# Mutations in an antibody Fv against a GFA family protein

The target is a GFA family protein from Pseudomonadota: MPESYLGSCLCAKVSYRLLTPPKAVTHCHCSQCRKSHGAAFATYGAVPRQEVCIVSGEADITSYASSESVLRQFCRHCGSSLFWSRKAGDWSDWVCVALGTLDTPFEATKQKHVHLDAQPAWSPFPGPCVQQG

The starting Fv, with heavy (H:) and light (L:) chains each numbered sequentially: VH: QVQLVQSGAEVKKPGASVKVSCKAFGYTFTSNFLHWVRQAPGQGLEWVGWINPLDGVTNYAQKFQGRVTMTRDTSISTAYMELSRLRSDDTAVYYCAREGDEVFGPPAMAYWGQGTMVTVSS VL: DIQMTQSPSSVSASVGDRVTIACRASQSILLYLNWYQQRPGKAPQLLIYAASILQSGVPSRFSGSGSGTDFTLTINSLQPEDFATYYCQQDYTDPATFGGGTKLEIK

Predicted structure:
Amino acid sequence: MPESYLGSCLCAKVSYRLLTPPKAVTHCHCSQCRKSHGAAFATYGAVPRQEVCIVSGEADITSYASSESVLRQFCRHCGSSLFWSRKAGDWSDWVCVALGTLDTPFEATKQKHVHLDAQPAWSPFPGPCVQQG
Amino acid sequence: QVQLVQSGAEVKKPGASVKVSCKAFGYTFTSNFLHWVRQAPGQGLEWVGWINPLDGVTNYAQKFQGRVTMTRDTSISTAYMELSRLRSDDTAVYYCAREGDEVFGPPAMAYWGQGTMVTVSS
Amino acid sequence: DIQMTQSPSSVSASVGDRVTIACRASQSILLYLNWYQQRPGKAPQLLIYAASILQSGVPSRFSGSGSGTDFTLTINSLQPEDFATYYCQQDYTDPATFGGGTKLEIK
């Protein structure tokens, strides 16, 4: 495994380093994740807060509170989604990293899908419950 | 509230098979991994493997490879662990356990079933 | 596989005491270590994940520390309900592996 994992936004003004490999790799199909990424779903991996180091461009990270409990962070220049986190409460010590911004090769042996009931009709995720009515 | 309810105790003879069930309540069954962990009387915890209920993909501890099969039925939110060619040292309580929070939680086993005693004796 | 070694295997203590339990991994697991409590006749319960983060509902007298290969669970001001067996477990890589357990007994 790599000693650390590097990532960056599209324009490269924001770059970060993860000191540990991402865990809890999750594909989220909820409408907020779809809107924030402009995609059929968003893919995140999570690390403890202390394991995320911003290497450059911290001033270029914009935070959006999509609810009382959720913060979504992105690059103000290119719009790349970077981080998702809970402000307080259970699991708030995890920071979710948008894996599409990860530059270091990363293998995820365990991956899960959540909020499949909110998936868009134009991009259904295949599975036993989704395939046929 | 998340709850895992397991099938009742089983008594089997050496060479037989056992199938333990784990019914999930209070969350979307397909959205999180389920682990199976056993504990022989007076002994510690031993990981058997996990299943992803969404697609049925599994990973087993090497010692059980070839003897254990984990399956699920998503229509009734139930996972199963079947252990074949039983021997006396398979006598244990078998637990199912779900990983952390449904969304982005850590992989730690946060929710446990009550356990199913499997006794293998001649 | 990553082997987890707990020490001591048992400890006798009184209500109000401070107890420390050690867990060592055979190779670095970074901070991916969990602690579980198991009361007699009950399923295990998660206490601490990621070495030091308390699970919701766990009293603040429990704390965890360490990284790499050496980890510690500490219970400050032991209570009657704390007499149980404690297990460490790594989730850094499959297969998940548990320590042998530490039985905490009333003196």

All structures here are computed models of the complex, and all binding outcomes are predictions rather than measurements.

1. Problem: Is H:E102Q, in CDR-H3, predicted to weaken or strengthen binding to the target?

Solution: It strengthens predicted binding and joins the baseline, the best design so far. H:Glu102 only grazes target Lys112 and Val114, whereas H:Gln102 rests against target Trp91 and makes a backbone hydrogen bond to Lys112. Elsewhere, H:Phe104, L:Leu30 and L:Tyr32 gain contact with target Cys28, Glu51 and Pro48, respectively. A neutral amide is probably easier to bury beside tryptophan than a charged carboxylate.

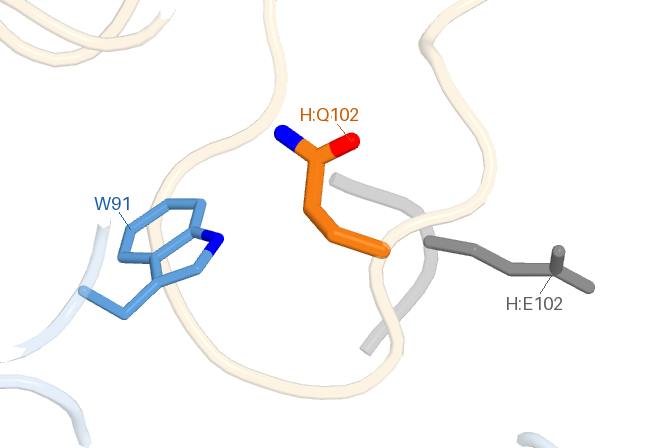
H:E102Q beside target Trp91, with the old side chain gray, the new one orange and the target blue. These views use one predicted model apiece and draw its polar contacts as dashes; the description keeps to bonds found in a majority of the models.

2. Problem: Does the CDR-H3 variant H:G105S enhance predicted binding?

Solution: No, it reduces predicted binding, and the baseline stands. H:Gly105 lightly brushes target Ala24, Ala46, Trp91 and Cys96. Serine lies against target Trp91 and Trp94, but H:Val103 loses its backbone hydrogen bond to target Thr26, and H:Pro106 leaves Trp91. A small hydroxyl may offer too little in these largely nonpolar surroundings to repay disturbing the loop.

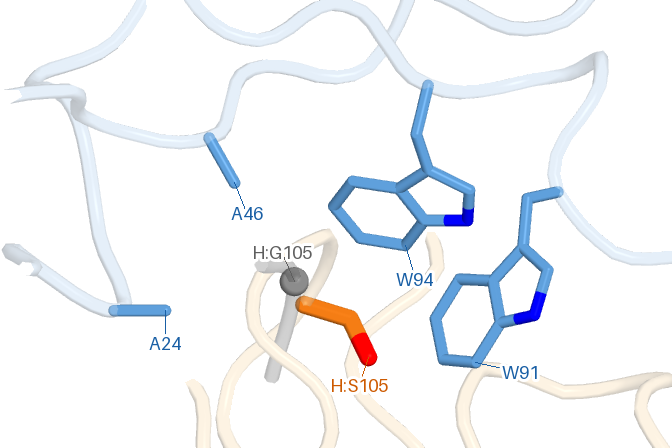
H:G105S with target Ala24, Ala46, Trp91 and Trp94.

3. Problem: What's the verdict on L:Y32R, in CDR-L1?

Solution: Unfavourable, with far weaker predicted binding, so tyrosine stays. L:Tyr32 sits against target Lys23, Pro48 and Trp94. Arginine keeps Lys23 and Trp94 and hydrogen-bonds to the backbone of target Ala46, but gives up Pro48. H:Phe104 also loses target Cys28, and L:Tyr92 its hydrogen bond to target Thr20. The likely costs are removing a ring from beside proline and placing a positive charge near lysine.

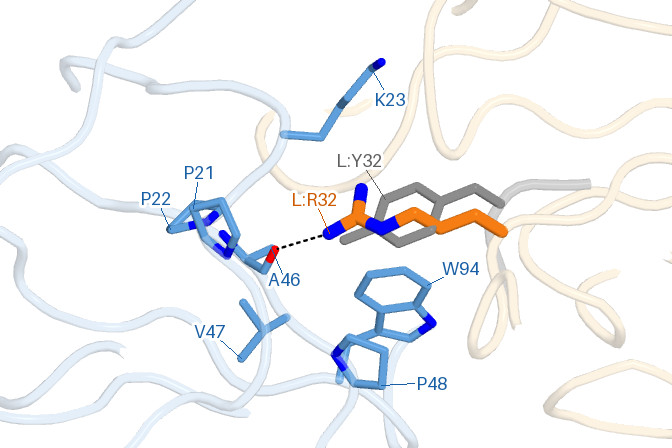
L:Y32R with target residues including Lys23, Ala46, Pro48 and Trp94.

4. Problem: Does L:L31I, in CDR-L1, weaken or strengthen modelled binding?

Solution: It weakens modelled binding and is dropped. L:Leu31 spans target Pro48 and Trp94, while isoleucine reaches only Trp94. The binder shifts: H:Val103 gains a backbone hydrogen bond to target Lys112, but L:Tyr32 loses Trp94, and L:Ala50 and L:Ile53 lose target Trp91. Leucine and isoleucine are similarly hydrophobic, so branching nearer the backbone seems to spoil the fit.

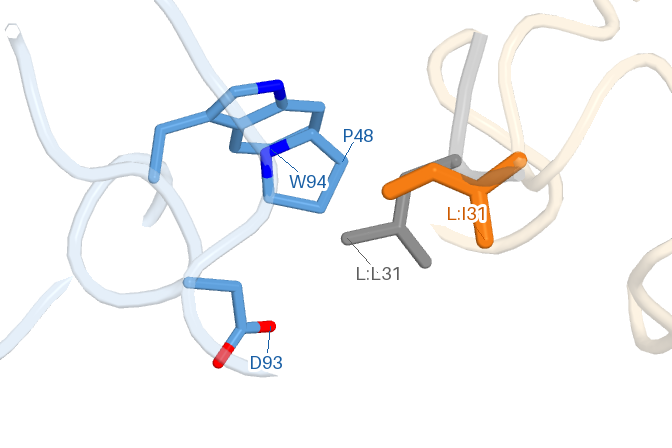
L:L31I with target Pro48, Asp93 and Trp94.

5. Problem: Is the CDR-L1 variant L:L30V expected to enhance binding?

Solution: No, predicted binding is essentially unaltered, and leucine stays. L:Leu30 touches target Thr20, Pro48 and Glu51. Valine keeps Pro48 and Glu51 and trades Thr20 for target Gln50, while L:Tyr92 loses its hydrogen bond to Thr20. This site appears able to accommodate a shorter hydrophobic side chain.

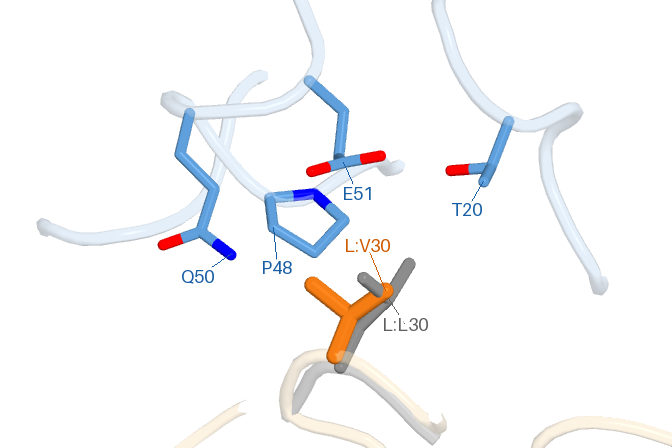
L:L30V with target Thr20, Pro48, Gln50 and Glu51.

6. Problem: What's the verdict on H:G105F, in CDR-H3?

Solution: Favourable: predicted binding improves, and the mutation joins H:E102Q in the baseline. Where glycine makes only glancing contacts, H:Phe105 nestles against target Trp84, Arg86, Trp91, Trp94 and Cys96. The ring plausibly fills a tryptophan-lined hollow, burying nonpolar surface that the small, polar serine cannot cover.

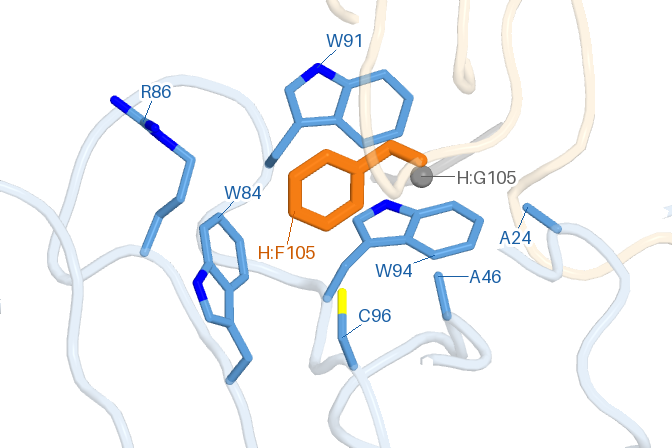
H:G105F with target residues including Trp84, Arg86, Trp91, Trp94 and Cys96.

7. Problem: Does L:Y92F, in CDR-L3, weaken or strengthen predicted binding?

Solution: Neither; the prediction is steady, and tyrosine remains. Removing the hydroxyl removes the hydrogen bond to target Thr20, but L:Phe92 retains both the packing and the backbone hydrogen bond with target Lys23. The Thr20 bond seems to add little, perhaps because water can replace it.

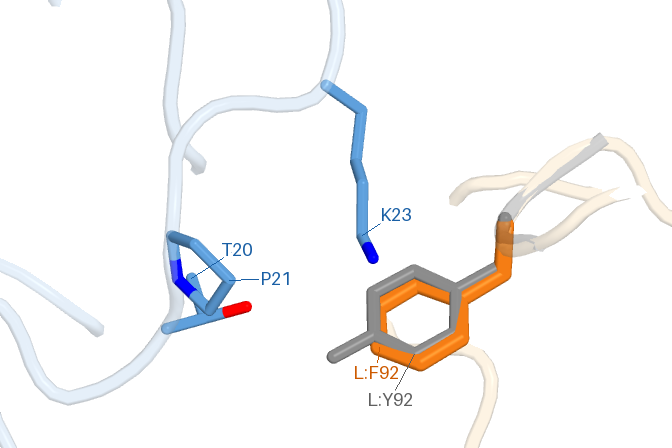
L:Y92F with target Thr20, Pro21 and Lys23.

8. Problem: Does the CDR-H1 variant H:F33Y enhance computed binding?

Solution: No, computed binding is about the same, and the baseline holds. H:Phe33 lies along target strand residues Lys110, Gln111 and Lys112. Tyrosine keeps the Lys110 packing and hydrogen-bonds to the Gln111 backbone, while H:Leu54 loses target Leu116. The new polar contact may simply offset the lost packing.

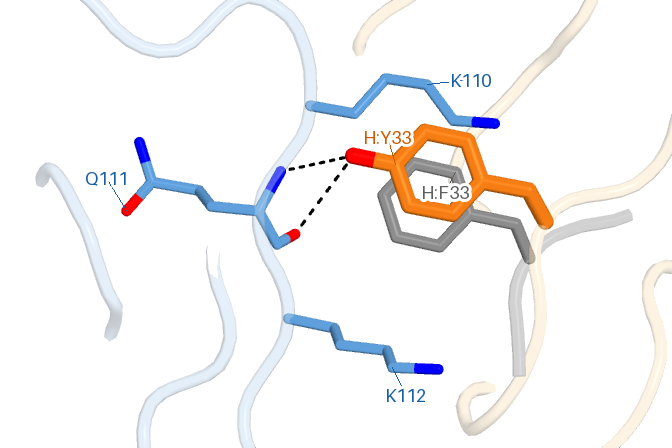
H:F33Y with target Lys110, Gln111 and Lys112.

9. Problem: What's the verdict on H:F104M, in CDR-H3?

Solution: Neutral. Predicted binding is practically unchanged, so phenylalanine stays. H:Phe104 fits against target Thr26, Cys28, Tyr44, Trp84 and Cys96, all in strands, and methionine reaches all but Cys28. A flexible hydrophobic chain can apparently cover this surface about as well as a ring.

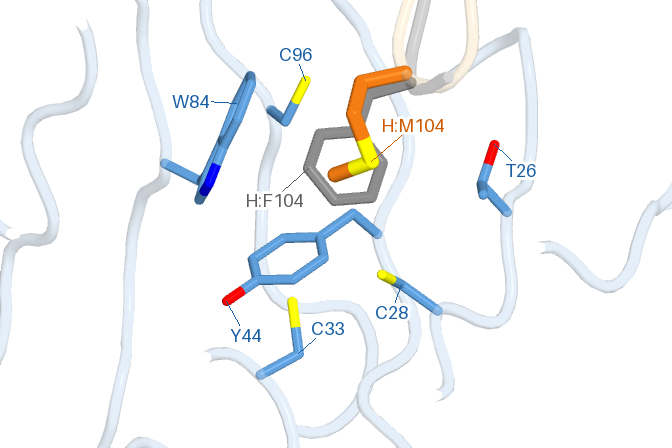
H:F104M with target residues including Thr26, Cys28, Tyr44, Trp84 and Cys96.

10. Problem: Does H:F104R, in CDR-H3, weaken or strengthen modelled binding?

Solution: Neither; it holds steady in the model, and the mutation is left out. Arginine keeps target Thr26, Cys28, Trp84 and Cys96, loses Tyr44, and brings its charge near the similarly positive target Arg72. L:Leu31 also loses target Pro48. The contacts do not explain why this costs so little, though arginine's long stem may pack much as methionine does.

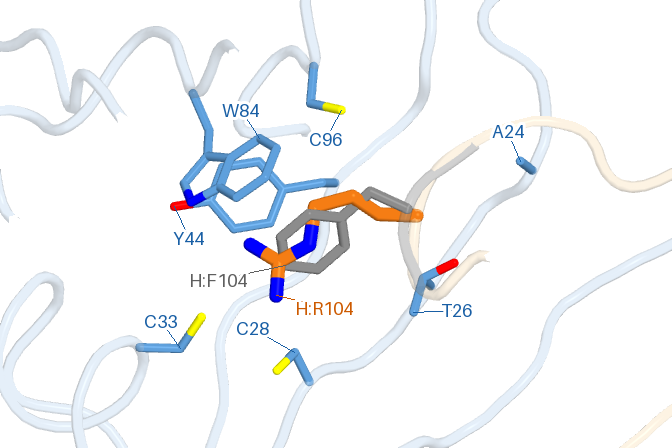
H:F104R with target residues including Thr26, Cys28, Tyr44, Trp84 and Cys96.

11. Problem: Is the CDR-L3 variant L:Y92R expected to enhance binding?

Solution: No, predicted binding is essentially unaltered, and the baseline stands. L:Tyr92 hydrogen-bonds to target Thr20 and holds target Lys23, whereas arginine merely skims both. Meanwhile, H:Asn52 gains a hydrogen bond to the backbone of target Gln111, and L:Asp91 a backbone hydrogen bond to Lys23. These may compensate, or this side chain may matter little.

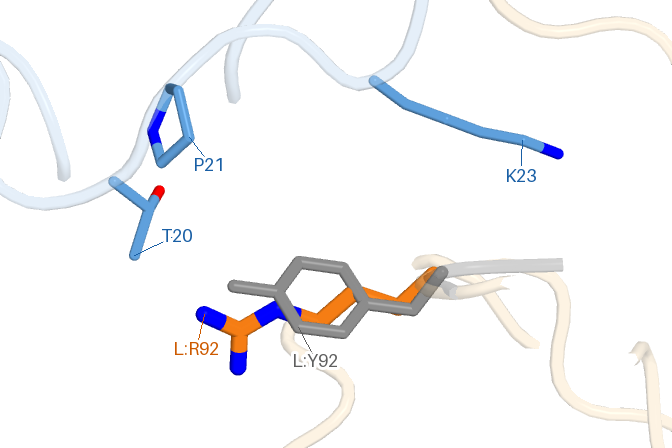
L:Y92R with target Thr20, Pro21 and Lys23.

12. Problem: What's the verdict on H:P106L, in CDR-H3?

Solution: Unfavourable, with weaker predicted binding, so proline stays. H:Pro106 contacts target Ala24, Trp91 and Trp94. Leucine keeps Ala24 and reaches target Lys23 but leaves the tryptophans. H:Phe105 also loses target Arg86, and H:Leu54 loses target Leu116. Proline's compact ring probably suits the aromatic surfaces while holding the loop in shape.

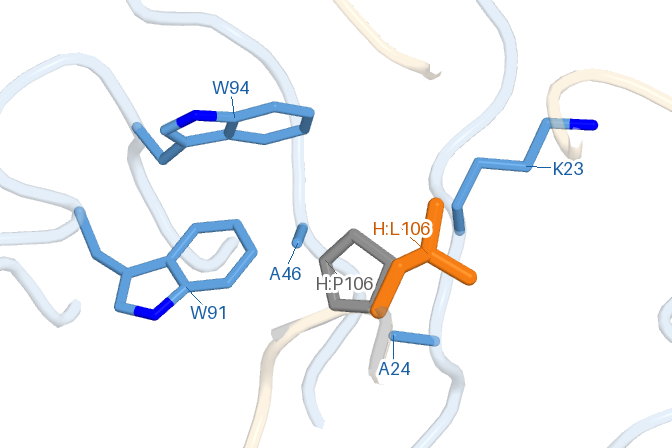
H:P106L with target residues including Lys23, Ala24, Trp91 and Trp94.

13. Problem: Does H:G56Y, in CDR-H2, weaken or strengthen predicted binding?

Solution: Neither; the prediction is steady, and glycine remains. H:Gly56 has no lasting contact with the target, and tyrosine makes none either. The added ring presumably has no target surface within useful reach.

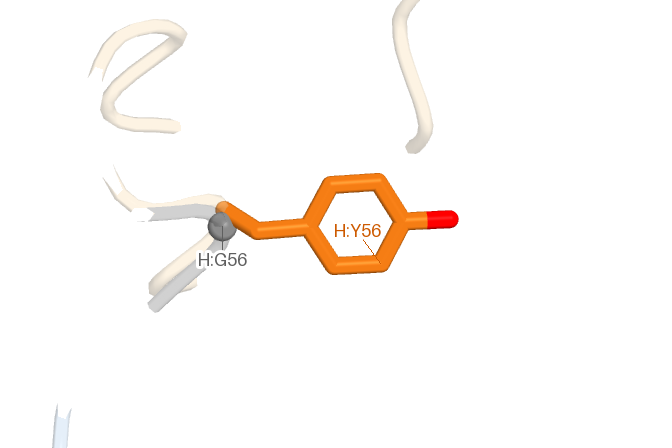
H:G56Y, with no target residue near enough to draw.

14. Problem: Does the framework variant L:Y49R enhance computed binding?

Solution: No, computed binding is about the same, and tyrosine stays. Both side chains lean on target Trp91, although with arginine H:Val103 loses target Val114. Arginine's flat, charged end can lie against aromatic rings, which may let it stand in for tyrosine here.

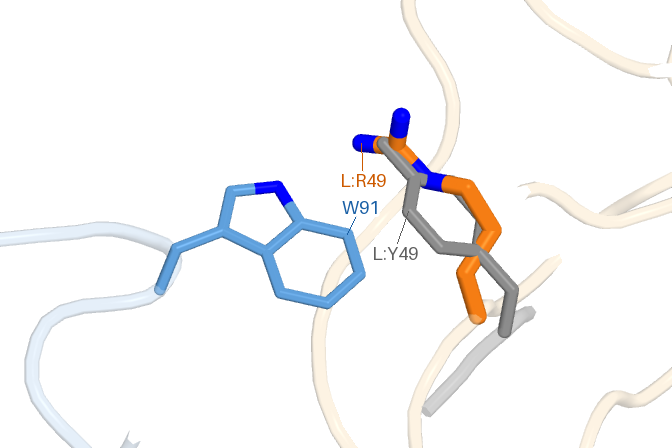
L:Y49R beside target Trp91.

The best design overall carries H:E102Q and H:G105F and is predicted to bind far better than the start, with a confidently modelled interface: VH: QVQLVQSGAEVKKPGASVKVSCKAFGYTFTSNFLHWVRQAPGQGLEWVGWINPLDGVTNYAQKFQGRVTMTRDTSISTAYMELSRLRSDDTAVYYCAREGDQVFFPPAMAYWGQGTMVTVSS VL: DIQMTQSPSSVSASVGDRVTIACRASQSILLYLNWYQQRPGKAPQLLIYAASILQSGVPSRFSGSGSGTDFTLTINSLQPEDFATYYCQQDYTDPATFGGGTKLEIK

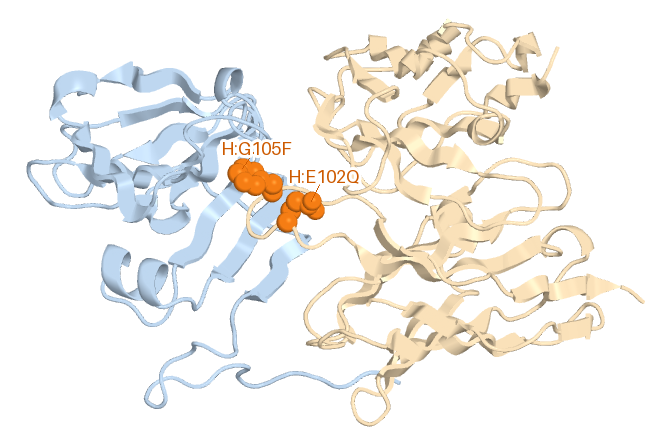
The final complex, with the target pale blue, the binder pale orange and the H:E102Q and H:G105F side chains as orange spheres.

The predictions favour a binder that covers target Trp84, Trp91 and Trp94 with CDR-H3, using neutral glutamine at H:102, a large nonpolar ring at H:105 and proline at H:106. On the light chain, they favour L:Leu31 and L:Tyr32 against target Pro48 and Trp94. H:104 makes broad contact but accepts long side chains as different as phenylalanine, methionine and arginine. H:Phe33, H:Trp50 and a salt bridge from H:Glu99 hold target Lys110, although the latter two positions are untested.

The models argue against serine at H:105, leucine at H:106, isoleucine at L:31 and especially arginine at L:32. The mutations tried at H:33, H:56, L:30, L:49 and L:92 make little difference. Overall, predicted binding appears to depend more on close packing around the target's tryptophans and Pro48 than on added side-chain hydrogen bonds.